A minibinder against a Bacteroidota thioesterase

The target is a thioesterase from Bacteroidota, or possibly one domain of it: MTSTSDTVRLEKFRRDISNPLKLKLFMLRRLPMAYLAGLRIAELTAERATVTVPYKYLTQNPFRSIYFACLSMAAEMASGLLSMMHVQAGSPVSMLVVGLEADFSKKAVGLIRFTSTDGAAIGQAIAESRTTGEGRTVVCTSTGTDAAGDVVAVFRITWSFRAKK

Its binding site is a helical surface of leucines and aromatic rings, interspersed with mostly positive charges.

The starting binder has 77 residues: GEEERRERQKLTAEVREAYLALMDLLNDALRSLADPNSDFGAFFGLTADELRALALEMKARITAGYAAFMAVMARLQ

Structure prediction before any mutation:
């Protein structure tokens, strides 16, 4: 499935976006709300990504916790980084979020870590779209945990991928 | 009241911290563009000259915005 050339491009993207200077400049230019919210990458491989979102003045809600839109942004970025990495590794594929569901189970305070482990499923869907020319969707799960290790939220984000001509 | 003043102080501190971090970031970008082996252009899809011009413009705009913010906050103290 994955060629040697695809593997090299995937690893180059992983290294580039894991560079704090490149990531911050990318966010500032293309995702300025993510930059201002203080989103950071804690882990990125071909299979998993962890994005953090801090509790601070700009991310607060009126109830002394993190505004759910900021939680959503970090959760989406975790699976979005995996998606971008696999998309840019080969021939052109469009990507788009087409669905978002969330369950909130604990007040989100402090630094929240959102982890998605859907890299293999994303890679497979993109490969299938490249082969068939048809669109494919993947429901990606991003699980948010606080410093105590407790789950504060679970997001299900549906990504749509379609190979371009 | 005192609660409003405390909240304004928290906002001002975060804006100042963000301003200083943005200046550091843009200065780091400009230093990285001076490296002839830099691959920043390929990553962003822009020439080194275009990236330099963008970084300098952003520094100017951010500095002006911060000065305006601080002027407003000084009037509210």

Binder helix 1 lies along target L21, K24, L25, L28, Y35 and Y57. Helix 2 meets target K22, L25 and F26, and helix 3 reaches target L28. Every structure and outcome here is computed, and none has been measured. Each mutant is built on and compared with the baseline, the best design up to that point.

1. Relative to the start, the combination K10F, E14V, A21I and A29F is predicted to strongly disfavor complex formation. Binder E14 forms a salt bridge with target K56 and hydrogen bonds to the backbone of Y57 and L58, which a valine side chain cannot do. Binder A29 sits against target L25, where a ring may not fit. The mutant cannot be placed reliably, so the cause stays open.

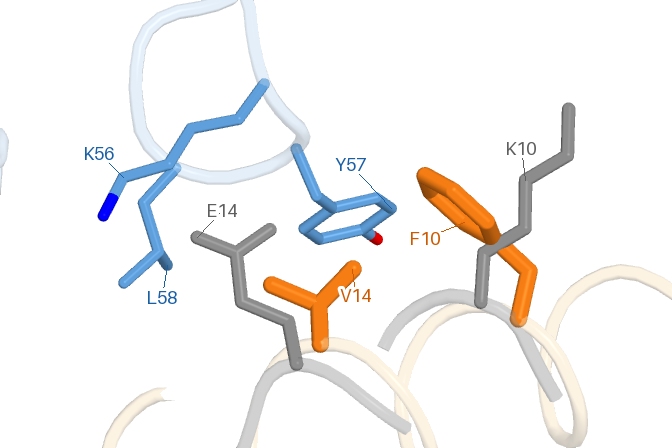
E14V and K10F, overlaid on the baseline pose near target K56, Y57 and L58, with old side chains gray, new ones orange and target residues blue. Each close-up shows one of several predicted models, with close polar atoms joined by dashes; the text counts only contacts that most of the models share.

2. For L22W with L25Y, the predicted binding outlook is strongly negative. In the baseline, binder L22 rests on target L28 and Y35, and binder L25 nestles among target L21, K24, L25 and Y35. Bulky rings may crowd this face of helix 1, though no dependable model of the complex emerges.

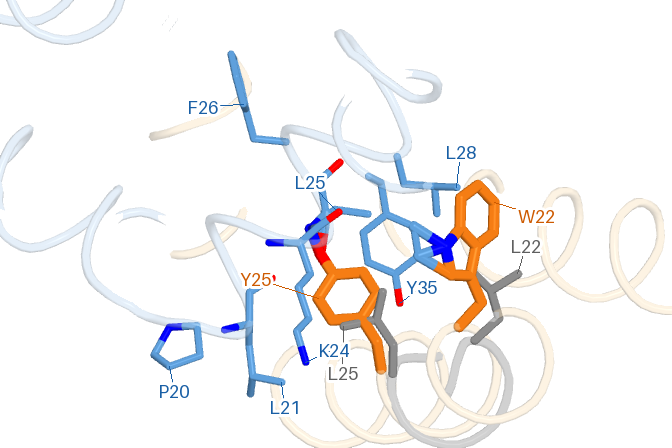
L25Y and L22W beside target L21, K24, L25, L28 and Y35.

3. As far as modelled binding goes, the set L25A, D39L, F40W and F43M is highly detrimental. It shortens binder L25, removes the charge that pairs binder D39 with target K12 and K22, and replaces the phenylalanines lying against K22. The binding mode becomes uncertain, and no single replacement can be blamed.

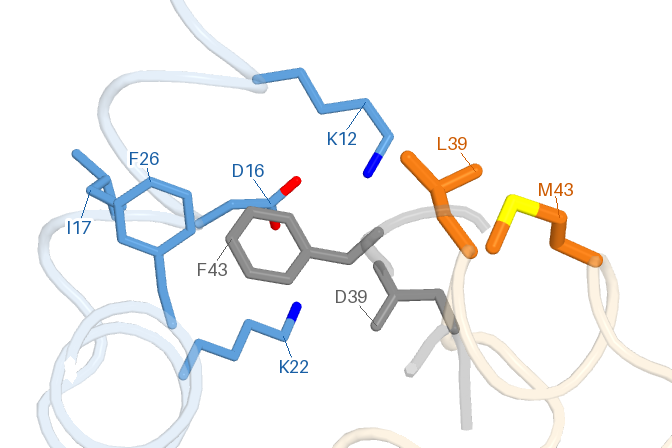
F43M and D39L, overlaid on the baseline pose near target K12, D16, I17 and K22.

4. The E17Q and L54E mutant's engagement with the target is expected to intensify. On helix 3, L54 only grazes target R29, whereas glutamate forms a salt bridge with it. Binder position 17 makes no lasting contact in either form, so the charge pair is the likelier cause, although it is not tested alone. Both replacements enter the baseline.

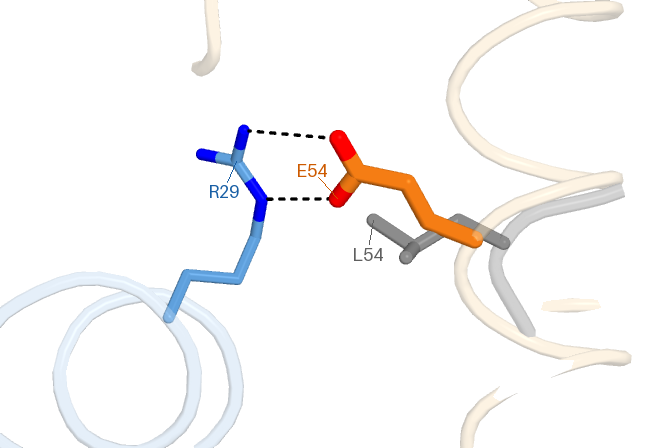
L54E beside target R29.

5. Relative to the new baseline, F43E with M58A is predicted to strongly disfavor complex formation. Binder F43 lies against target F13, D16, I17 and K22, and binder M58 against target L28. The mutant has no trustworthy placement, but glutamate would bring a like charge toward target D16, and both replacements give up nonpolar surface.

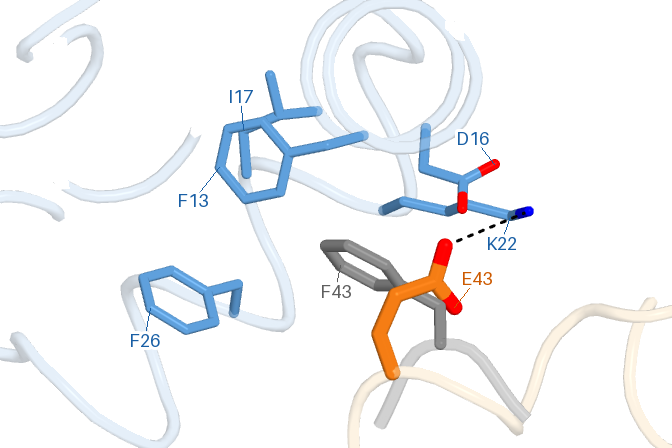
F43E among target F13, D16, I17, K22 and F26.

6. The computed binding outlook for F44Y is neutral. Either ring on helix 2 covers target L25, F26 and R29, and tyrosine adds a hydrogen bond to the backbone of target K22. That bond may merely repay the cost of taking the hydroxyl out of water. The baseline keeps F44.

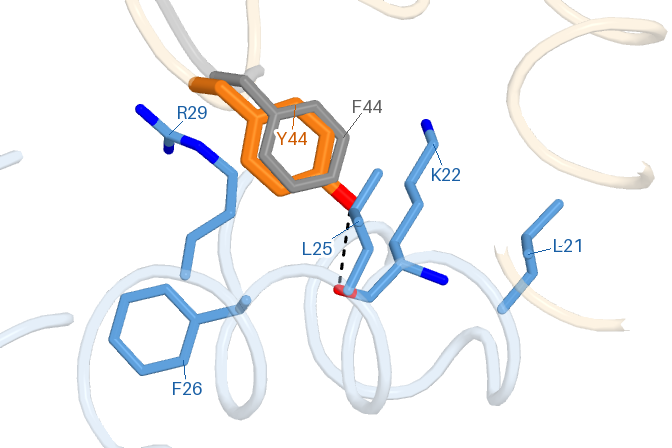
F44Y beside target K22, L25, F26 and R29.

7. For predicted binding, E14L is beneficial. Leucine keeps helix 1 in contact with target Y57 but gives up the contact with K56 and the backbone hydrogen bonds to Y57 and L58. These losses do not explain a gain; perhaps a partly buried carboxylate costs more than its bonds return. L14 is carried forward.

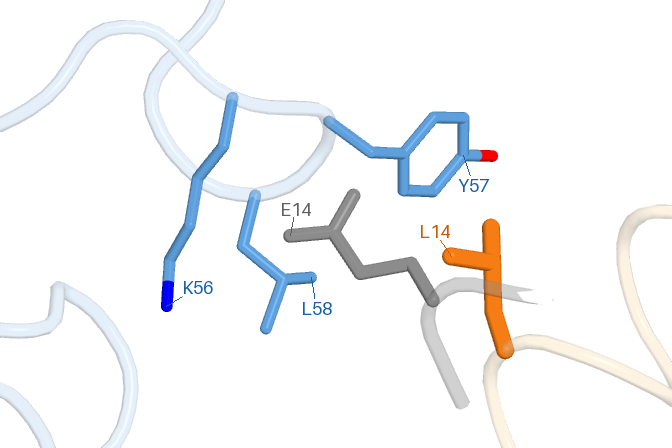
E14L beside target K56, Y57 and L58.

8. With L22A and V72A, modelled engagement remains steady. Alanine at binder position 22 loses target L28 and only brushes Y35, but binder L26 now meets target L28, which may compensate. Position 72, on helix 3, has no stable target contact. Neither replacement is kept.

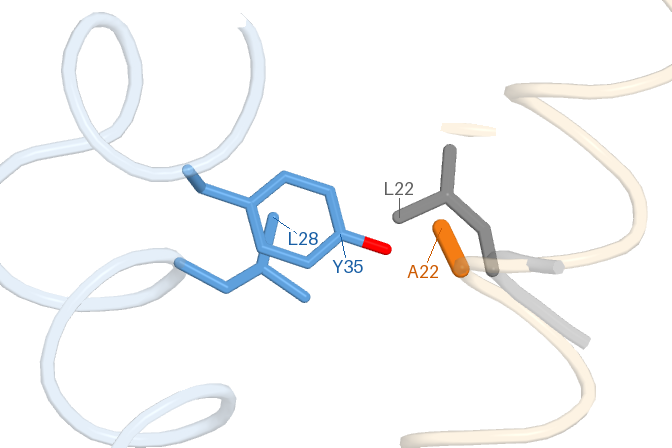
L22A beside target L28 and Y35.

9. Compared with the baseline, L22S seems to leave predicted complex formation unaffected. Serine trades leucine's nonpolar contacts for a hydrogen bond to target Y35, and binder L26 again takes up target L28. Position 22 thus appears to tolerate small side chains, polar or not. The baseline is unchanged.

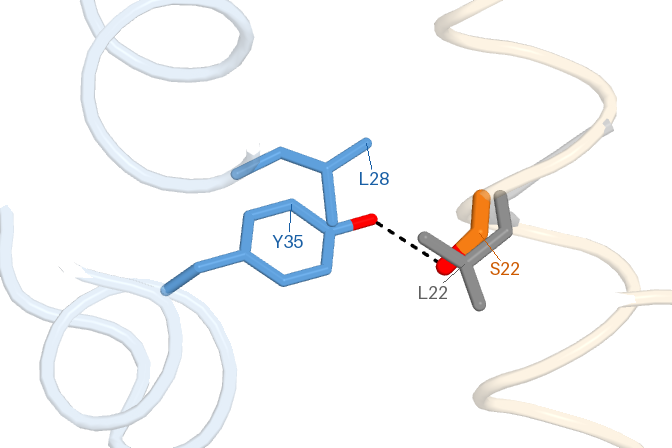
L22S beside target L28 and Y35.

10. For A29G with L51Y, the computed binding outlook is sharply negative. On helix 3, L51 sits against target L25, which tyrosine only skims, and binder F44 loses target R29, although other contacts form. Glycine keeps alanine's slight contacts with target L21 and L25 but may destabilize helix 1. Either replacement could be responsible.

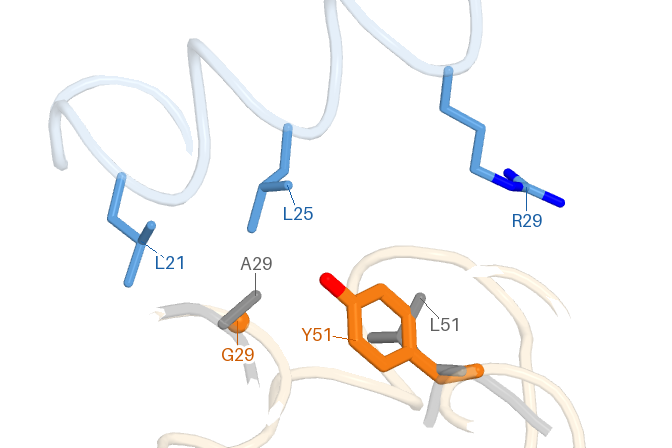
A29G and L51Y near target L21, L25 and R29.

11. As far as predicted binding goes, A18V is neutral. Alanine at this helix 1 position makes no lasting target contact, and valine just reaches target L36, apparently too lightly to matter. The baseline stands.

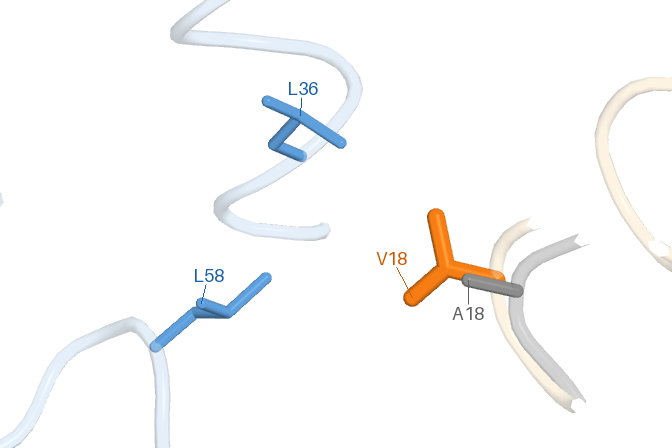
A18V near target L36 and L58.

12. With A18V, L22S, F40L and A55V together, engagement is predicted to intensify. On helix 2, L40 retains target K22 and L25 while releasing L21. Binder S22 hydrogen bonds to target Y35, binder L26 gains target L28, and binder D39 pairs with target K12. A18V and L22S are each neutral alone, and binder V55 has no persistent target contact, so F40L is a plausible contributor, but a joint effect is equally possible. All four join the baseline.

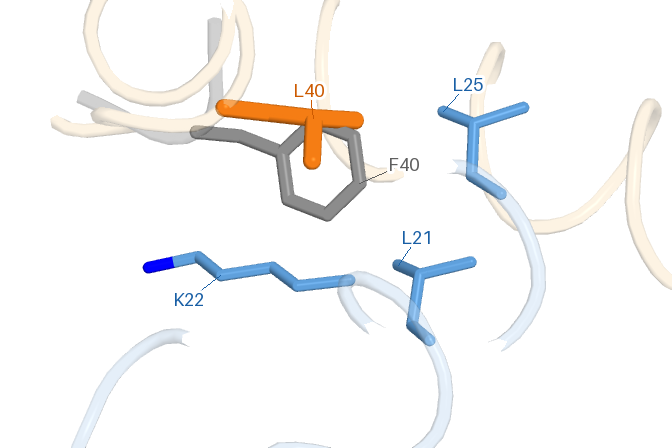
F40L beside target L21, K22 and L25.

13. Relative to this baseline, F43L with F44A is expected to strongly disfavor complex formation. Leucine at binder position 43 preserves the contacts with target D16, I17 and K22 and adds F13. Alanine at 44 abandons target L25 and F26 and scarcely reaches R29. Losing the F44 ring is therefore the likelier cause, though the pair is not separated.

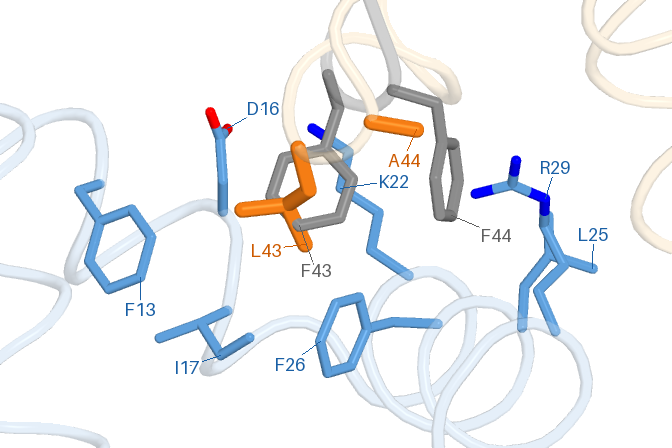
F43L and F44A among target F13, D16, I17, K22, L25, F26 and R29.

14. For L25E, L26M, A29S and F43V, the modelled binding outlook is strongly negative. Binder L25 lies against target K24, L28 and Y35, largely nonpolar surroundings that may suit glutamate poorly despite the lysine. Valine may also be too short to fill the place of binder F43. No reliable complex is obtained, so these remain inferences.

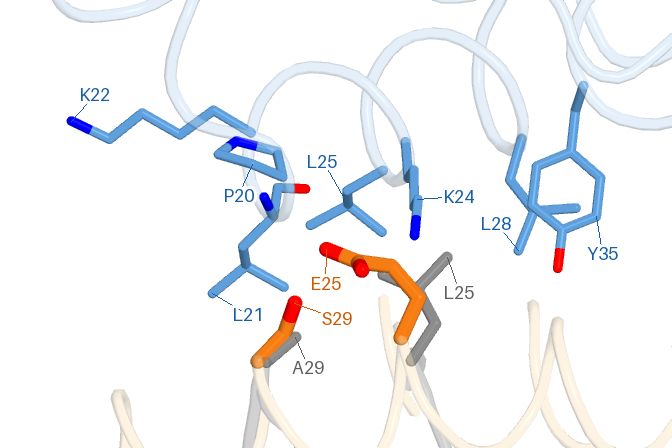
L25E and A29S, overlaid on the baseline pose near target L21, K24, L25, L28 and Y35.

15. In terms of predicted binding, L14A with N27D is beneficial. Alanine still touches target Y57 while losing L58; binder K10 now settles against target Y57, and binder M58 against target L28. Binder position 27 has no consistent target contact before or after. The contacts offer no clear explanation, although added negative charge may suit this basic site. Both replacements are kept.

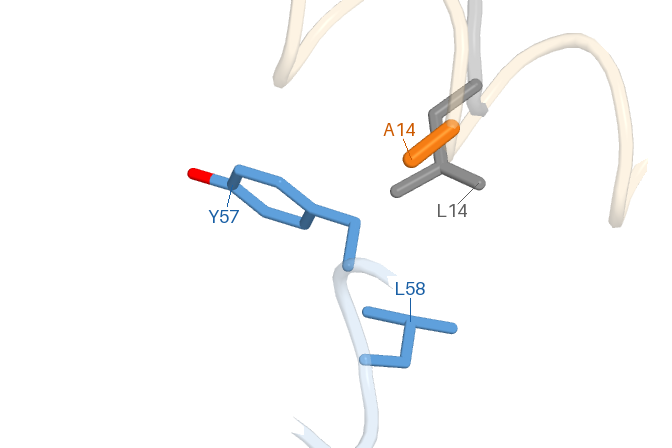
L14A beside target Y57 and L58.

Mutant 15 is the best design overall, ranking far above the start with a confidently predicted interface. It differs from the start by E14A, E17Q, A18V, L22S, N27D, F40L, L54E and A55V.

Its sequence is: GEEERRERQKLTAAVRQVYLASMDLLDDALRSLADPNSDLGAFFGLTADELRAEVLEMKARITAGYAAFMAVMARLQ

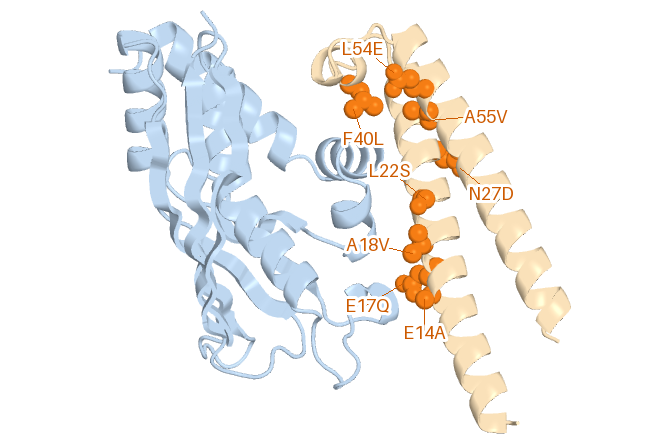
The final complex, with the target pale blue, the binder pale orange and side chains that differ from the start as orange spheres.

The predictions favor a nonpolar center with complementary charges beside it. Binder L40, F44 and L51 gather around target L25, while binder F43 covers target D16 and K22. Position 44 appears to need a large side chain, with phenylalanine and tyrosine serving alike. Binder L25 lies against target L21, K24 and Y35, and binder L26 and M58 cover target L28. Acidic side chains at binder positions 39 and 54 pair with target K12 and K22, and with R29, respectively. Near target Y57, the favored designs have leucine or alanine at binder position 14, and position 22 can be as small as alanine or serine.

The predictions disfavor designs that put bulky rings at binder positions 22, 25, 29 or 51, shrink or charge binder L25, or strip the rings from positions 43 and 44. Each of these cautions comes from mutants with several replacements, so it applies more firmly to the combination than to any one residue.